# Mutation by Mutation: A Nanobody Against a DUF2185 Domain-Containing Protein

The target is a DUF2185 domain-containing protein from Chryseobacterium.

Target sequence: MENLAVITTKFVLEDNSPIVSVFKDEEGDWQFFGKEKGILEEDARVIKLEEILRIDKSIGDILAIKNRSHVWREDAG

Starting nanobody, numbered sequentially from its first residue: QVQLVESGGGLVQAGGSLRLSCAASRRTRVIFTMAWFRQAPGKEREFVAKIKTLLGTTTYGDSVKGRFTISRDNAEYLVYLQMDSLKPEDTAVYYCAALQSGFSSTDPEEFDYWGQGTQVTVSS

A model of the two together, with the target as the first chain:
């Protein structure tokens, strides 16, 4: 699970933007976004799920959500 | 806006092969999914194949599984559909489509952008 390739943004990785929006799609692939909108292809990053868990341990609480789910929050807080 | 341009359609004998291409002419927001749909005369638009542009995950419609392969060139939003072992029932207009949502889909109504289509005709 921690070795899964997942999508996030340079804002999460480089700018410490808190993760506030999480998708698990129909195929079980994960996407992790901060508050930034209108993400361009150049802003996207592919990393390992274990790195997301290092950035935000609370993501561990939602690993069992069903496919085709969107989870969001107002802050990482 | 994203413009999608298909190419590679034509006439081919049953058992033959064709390779379709789809290129995006302009990029704005990230496109998460690119897909091929097809529509035969008198039928509804049918899902053929999709690819997740960043992760490379592919999905195929049951009628083409094992015969068709979707792939992406690592440059730009350029996607191919390799069609092998073609049958007369594969005759249709093939459409490229793009989706900018974080969810993947096989429902044509969920897709944001469409090409004009390219005709594939498979003779018996």
């Amino acid at each position: 699970m921690e070795n899964l390739a997942v999508i996030t943004t340079k804002f999460v990785l480089e700018d410490n933007s808190p993760i506030v929006s999480v998708f698990k799609d129909e195929e079980g692939d994960w996407q992790f976004f901060g508050k930034e909108k209108g993400i361009l292809e150049e802003d996207a990053r592919v990393i390992k799920l274990e790195e997301i868990l290092r950035i935000d341990k609370s993501i561990g609480d939602i690993l069992a959500i069903k496919n085709r789910s969107h989870v969001w929050r107002e802050d990482a807080g | 806006q994203v413009q999608l341009v298909e190419s590679g359609g034509g006439l081919v004998q049953a058992g033959g092969s064709l390779r379709l291409s789809c290129a995006a002419s302009r990029r704005t927001r990230v496109i998460f999914t690119m897909a091929w749909f097809r529509q035969a005369p008198g039928k509804e638009r049918e899902f053929v194949a999709k690819i997740k542009t960043l992760l490379g995950t592919t999905t195929y419609g049951d009628s083409v599984k094992g015969r068709f392969t979707i792939s992406r060139d690592n440059a730009e939003y350029l996607v191919y559909l390799q069609m092998d072992s073609l049958k007369p029932e594969d005759t249709a207009v093939y459409y490229c489509a793009a989706l900018q949502s974080g969810f993947s889909s096989t429902d044509p109504e969920e897709f944001d952008y469409w090409g004009q289509g390219t005709q594939v005709t498979v003779s018996s």

Every structure, contact and binding outcome described here was computed from models; none was measured.

## T106->V

The first mutation fell in CDR3, the nanobody's third binding loop. T106 had no steady contact with the target, so this mutant exchanged a small polar side chain for a similarly sized nonpolar one at the margin of the interface.

The mutant came out ahead in the prediction and became the best design so far. V106 made only a slight, marginal contact with the target's E26. That is too little to explain the gain, and the reason remains open.

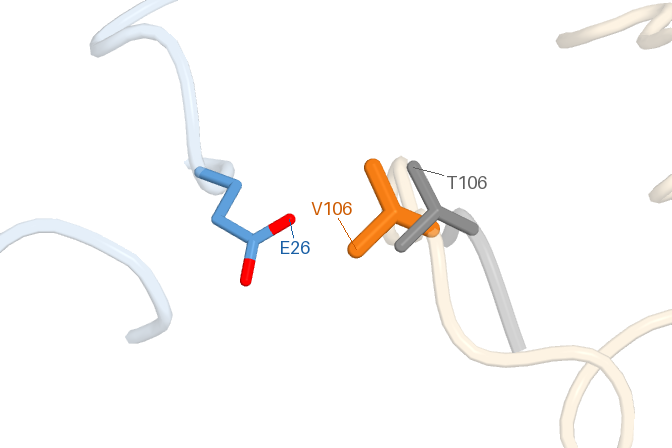
T106->V, with the old side chain in gray, the new one in orange and the target's E26 in blue. In every panel, a dashed line is a polar contact in that particular model; the text counts only contacts that most of the models share.

## R26->N, V30->W, F103->T, S104->K

This mutant carried four mutations. In the best design so far, R26 had no steady target contact. V30, in CDR1, shared a backbone-to-backbone hydrogen bond with the target's I39 and packed against I39 and E41. In CDR3, F103 lay against F23, D25, R68, S69 and H70 of the target, while S104 packed on D25 and hydrogen-bonded to E27.

The predicted effect was strongly negative, and the mutations were dropped. The model no longer placed the nanobody with any confidence, so no new contacts can be described. Threonine at 103 gives up a large aromatic surface, which may have hurt, but the four mutations cannot be separated.

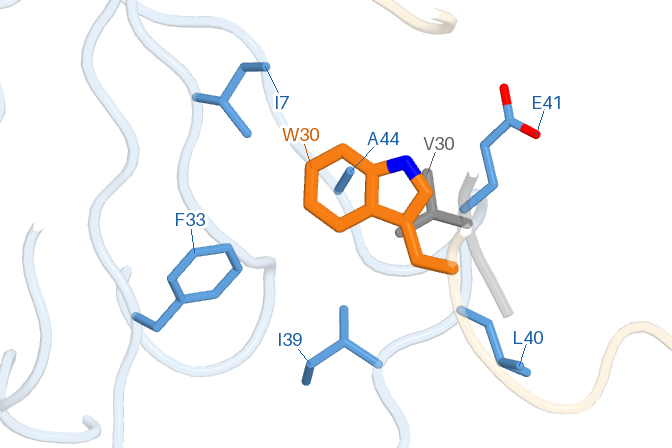
V30->W, with the target's I7, F33, I39, L40, E41 and A44.

## T57->Y

T57 sits in CDR2, where it hydrogen-bonded to the target's D29. Tyrosine is much larger and aromatic, but it keeps a hydroxyl group.

In the prediction this mutant came out ahead, and Y57 was carried forward in the best design so far. The hydrogen bond to D29 was gone; Y57 packed against D29 instead, and the nanobody's L54 gained a packing contact with E41. A larger side chain that is still partly polar probably suits this spot beside an acidic residue.

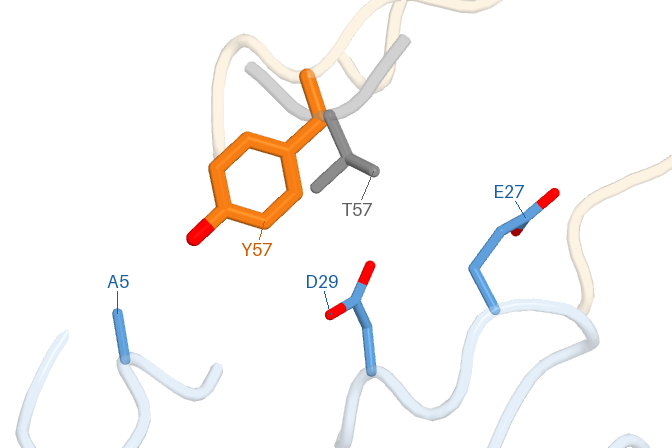
T57->Y, with the target's A5, E27 and D29.

## F111->Y

F111 lies toward the end of CDR3 and had no steady contact with the target. The mutation adds a hydroxyl group to the ring and changes little else.

The mutant was predicted to be about level with the best design so far, which was kept. Y111 made no steady target contact either, so a small change in polarity here would be expected to matter little.

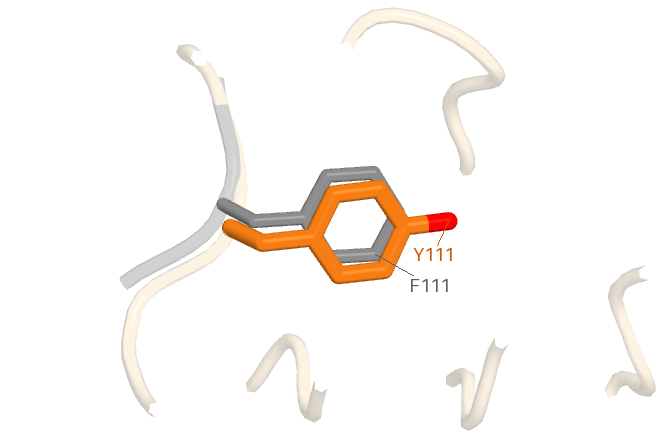
F111->Y, where no target residue is close enough to be drawn.

## G102->P

G102, in CDR3, has no side chain to offer, but its backbone hydrogen-bonded to the target's Q31. Proline adds a nonpolar ring and stiffens the chain.

The predicted effect was close to nil, and G102 stayed. P102 packed on the target's F23, but the backbone hydrogen bond to Q31 disappeared, and F32 of the nanobody lost its packing on I7. The new nonpolar contact may roughly have offset those losses.

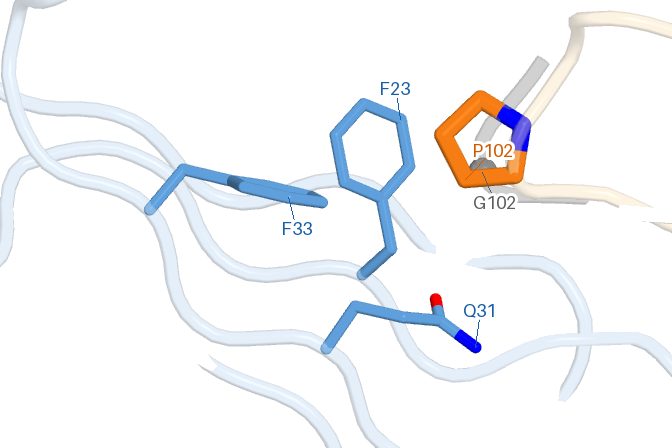
G102->P, with the target's F23, Q31 and F33.

## Y57->F

This mutant returned to position 57, where Y57 packed against the target's D29. Phenylalanine keeps the aromatic ring but removes the hydroxyl, so it tests whether the ring alone is enough.

It came out behind in the prediction, and Y57 was retained. F57 still packed on D29, so the listed contacts do not show what was lost. The missing hydroxyl is the only chemical difference, which suggests that some polarity is useful next to this charged residue.

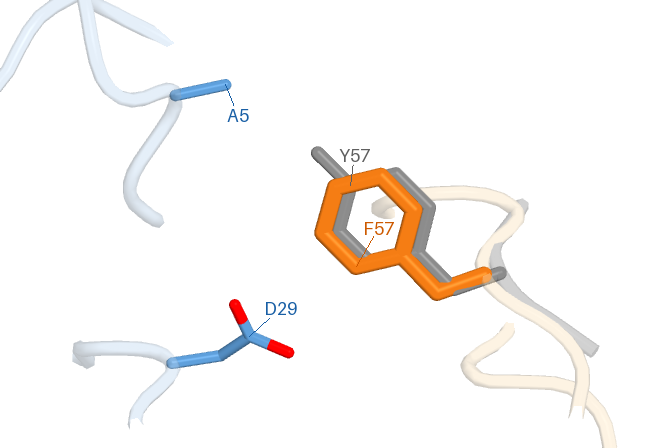
Y57->F, with the target's A5 and D29.

## F103->L

F103 packed against five target residues: F23, D25, R68, S69 and H70. Leucine is also nonpolar, but it is smaller and has no aromatic ring.

The predicted effect was negative, so F103 remained in the best design so far. L103 kept its packing on F23, R68 and S69 and gained a backbone-to-backbone hydrogen bond with E26, but it no longer packed on D25 or H70. The extra hydrogen bond evidently did not make up for the loss, probably because leucine offers less surface than the flat ring.

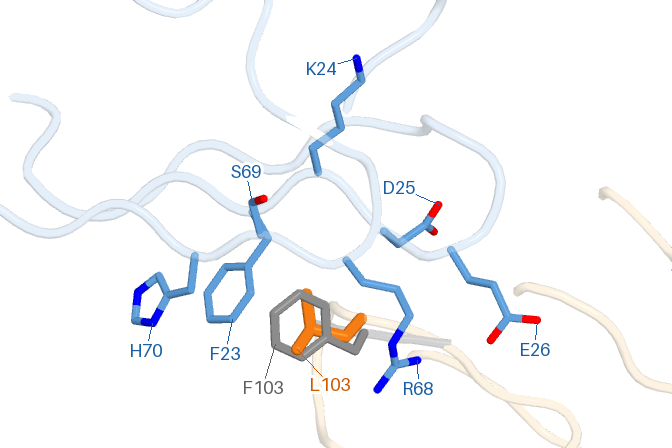
F103->L, with the target's F23, K24, D25, E26, R68, S69 and H70.

## S105->R

S105 made only a marginal contact with the target's E26. Arginine brings a long, positively charged side chain to this part of CDR3.

This mutant came out behind in the prediction, and S105 was kept. R105 did form a salt bridge with E26, but it also came close to R68, which carries the same charge. Repulsion from R68 may have cancelled the benefit of the new attraction.

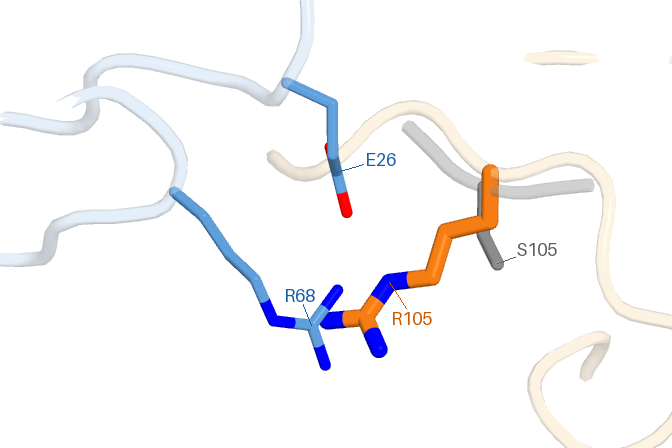
S105->R, with the target's E26 and R68.

## R29->E

R29, in CDR1, packed on the target's G38. Glutamate reverses its charge.

The mutant finished about even with the best design so far in the prediction, and R29 was kept. E29 packed on G38 just as arginine had. Since glycine has no charged side chain to respond to the swap, the sign of the charge probably matters little at this contact.

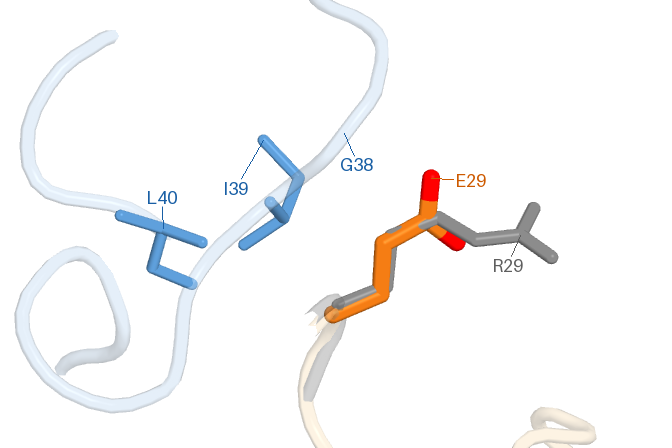
R29->E, with the target's G38, I39 and L40.

## F103->Q

Here F103 gave way to glutamine, a polar side chain with no ring. The phenylalanine still packed on F23, D25, R68, S69 and H70 of the target.

The predicted effect was negative, and F103 stayed in place. Q103 packed only on F23 and R68, while its side chain hydrogen-bonded to the backbone of S69. As with leucine, a new hydrogen bond came with less packing, which again suggests that the broad aromatic surface is what suits this site.

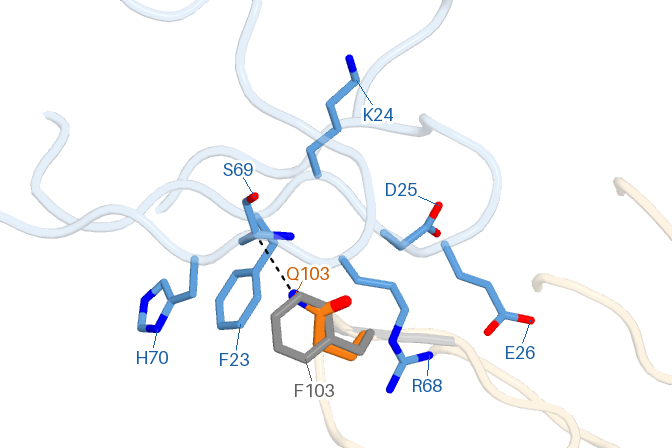
F103->Q, with the target's F23, K24, D25, E26, R68, S69 and H70.

## R29->L, F32->S, K50->H, S104->N

This mutant combined two mutations in CDR1 with one each in CDR2 and CDR3. R29 packed on the target's G38, and F32 packed on I7, Q31 and F33. K50 formed a salt bridge with E27, and the backbone of S104 hydrogen-bonded to E26.

It came out far behind in the prediction, and none of the four was kept. The model gave no dependable placement, so the new contacts are unknown. Serine at 32 removes a large nonpolar ring, and histidine at 50 is a weaker positive charge than lysine; either could have contributed, but neither was tested alone.

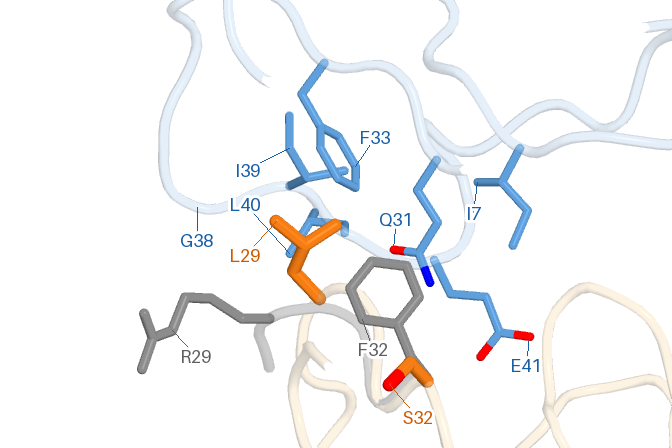
R29->L and F32->S, laid onto the earlier design's pose, with the target's I7, Q31, F33, G38, I39, L40 and E41.

## K50->R, L54->H, S104->P, E110->K

K50 held its salt bridge with the target's E27. L54, in CDR2, packed on I7, E41 and A44. The backbone of S104 hydrogen-bonded to E26, and E110 formed a salt bridge with R68 while lying near the like-charged E26.

The predicted effect was negative, and the best design so far was unchanged. R50 preserved the salt bridge with E27. H54 still packed on I7 and A44 and hydrogen-bonded to E41, and P104 packed on D25 and E26. Elsewhere, T28 and I31 gained backbone hydrogen bonds to E41, and L55 gained packing on V6. K110, however, had no steady contact, so the salt bridge with R68 was lost. That loss may have contributed, though the group does not isolate it.

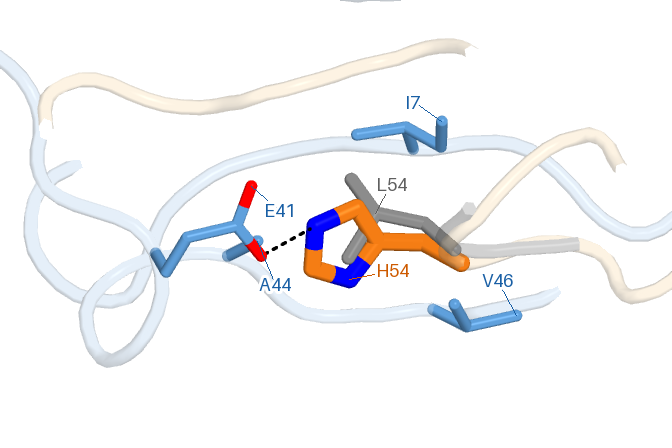
L54->H, with the target's I7, E41, A44 and V46.

## T28->I, V30->T, Y57->D, S105->E

Before these mutations, T28 made a marginal contact with the target's I39 and L40, and S105 made one with E26. V30 shared a backbone-to-backbone hydrogen bond with I39 and packed on I39 and E41. Y57 packed on D29.

In the prediction this mutant fell far behind, and all four mutations were discarded. I28 had only marginal contact with G38 and L40. T30 kept the backbone hydrogen bond with I39, and its side chain added another to the backbone of I39. D57 sat close to the like-charged D29. E105 formed a salt bridge with R68 but lay near the like-charged E26. L55 also lost its packing on A5. The two acidic pairings are plausible causes, but the individual effects are unresolved.

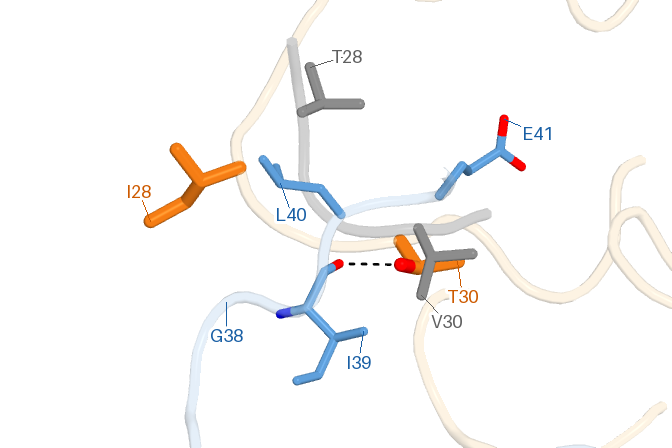
V30->T and T28->I, with the target's G38, I39, L40 and E41.

## T28->Q, S101->N, G102->N, F111->Y

T28 had marginal contact with the target's I39 and L40. S101 and F111 had no steady contact, and the backbone of G102 hydrogen-bonded to Q31.

The predicted effect was positive, and all four mutations entered the best design so far. Q28 made marginal contact with I39, L40 and E41, while N101 and Y111 still lacked steady contacts. N102 kept the backbone hydrogen bond to Q31, added one from its side chain, and packed on F23. F103 lost its packing on H70. The new contacts at 102 are the clearest candidate for the gain, but the group does not prove it.

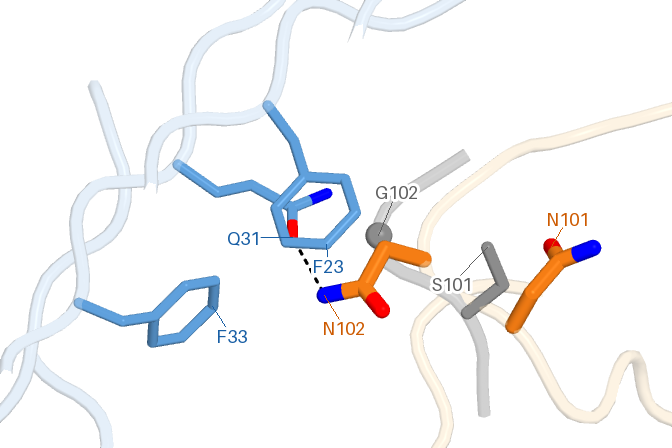
G102->N and S101->N, with the target's F23, Q31 and F33.

## Y57->T, N102->P, D107->S, E110->D

Y57 packed on the target's D29. N102 packed on F23 and hydrogen-bonded to Q31 through both backbone and side chain. D107 had no steady contact, and E110 formed a salt bridge with R68.

This mutant came out behind in the prediction and was not carried forward. T57 packed on E27 and hydrogen-bonded to D29. P102 kept its packing and its backbone hydrogen bond but lost the side-chain one. S107 remained without contact. D110 lost the salt bridge with R68, possibly because its side chain is shorter. Other contacts shifted both ways: I31, F103 and S104 gained some, while L54 lost packing on E41 and R72 lost its salt bridge with E41. No single mutation can be blamed.

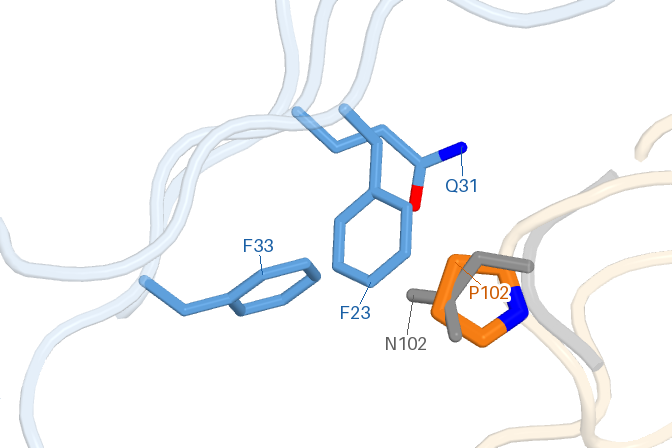
N102->P, with the target's F23, Q31 and F33.

## L54->R

L54 packed on the target's I7, E41 and A44. Arginine replaces this nonpolar side chain with a long, charged one, close to an acidic residue.

The mutant came out behind in the prediction, and L54 was kept. R54 formed a salt bridge with E41 and still packed on I7, but contact with A44 was lost; I31 gained a backbone hydrogen bond to E41. The salt bridge probably did not repay the loss of nonpolar packing.

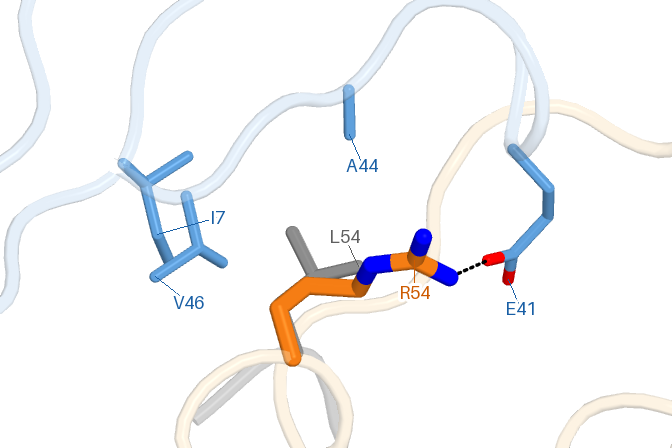
L54->R, with the target's I7, E41, A44 and V46.

## S104->E

The backbone of S104 hydrogen-bonded to the target's E26 and R68. Glutamate puts a larger, negatively charged side chain at this point in CDR3.

The predicted effect was strongly negative, and S104 stayed. The model found no trustworthy placement, so there are no new contacts to report. With D25, E26 and E27 all nearby on the target, repulsion between like charges is a likely reason.

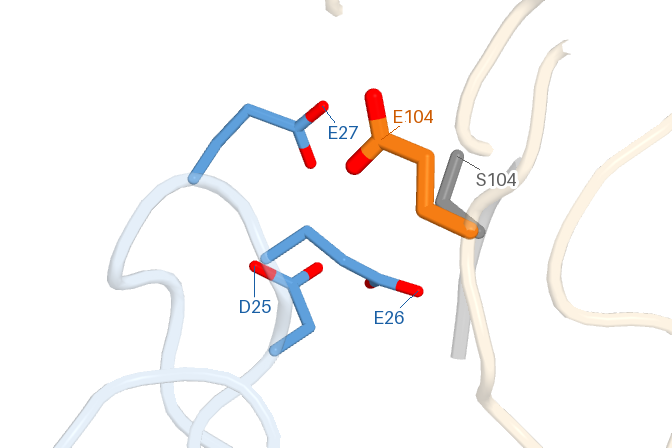
S104->E, laid onto the earlier design's pose, with the target's D25, E26 and E27.

## The best design overall

The best design overall was the mutant that introduced Q28, N101, N102 and Y111, on top of the earlier Y57 and V106. It was predicted to be far better than the starting nanobody.

Best design sequence: QVQLVESGGGLVQAGGSLRLSCAASRRQRVIFTMAWFRQAPGKEREFVAKIKTLLGYTTYGDSVKGRFTISRDNAEYLVYLQMDSLKPEDTAVYYCAALQNNFSSVDPEEYDYWGQGTQVTVSS

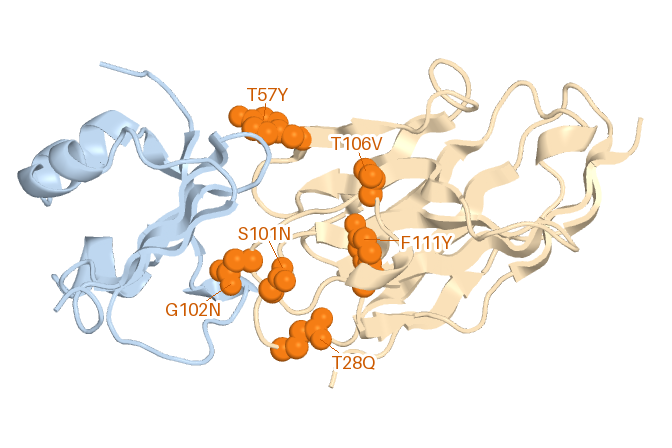
The whole complex, with the target in pale blue, the nanobody in pale orange and the side chains that differ from the start shown as orange spheres.

## What this target wants from a binder

The predictions favor a binder that answers the target's acidic residues with positive charge. In the best design, R27 pairs with E42, K50 with E27, K52 with D25, E27 and D29, and R72 with E41. These roles are read from contacts: only K50 was varied, and only within groups.

Between these charges, the predictions favor nonpolar side chains. Leucine suits position 54, against I7 and A44; arginine was worse there, and histidine appeared only in a losing group. L55 and F32 also pack on nonpolar residues, but neither was tested alone.

Position 103 calls for phenylalanine: leucine and glutamine each did worse despite new hydrogen bonds. Position 57 favors tyrosine, which beat both threonine and phenylalanine in single comparisons, so size and polarity both seem useful. Asparagine at 102 looks promising for its contacts with Q31 and F23, although it arrived with other mutations.

The advice on charge in CDR3 is mainly cautionary. Acidic E26 and basic R68 lie close together, so a charge at 105 that attracts one can repel the other. Glutamate at 104 is best avoided, and the small serine is the safer choice. E110 is worth keeping for its salt bridge with R68, though its replacements were tested only in groups. Positions 29 and 111 tolerated their single mutations, so they are less likely places to find a large predicted gain.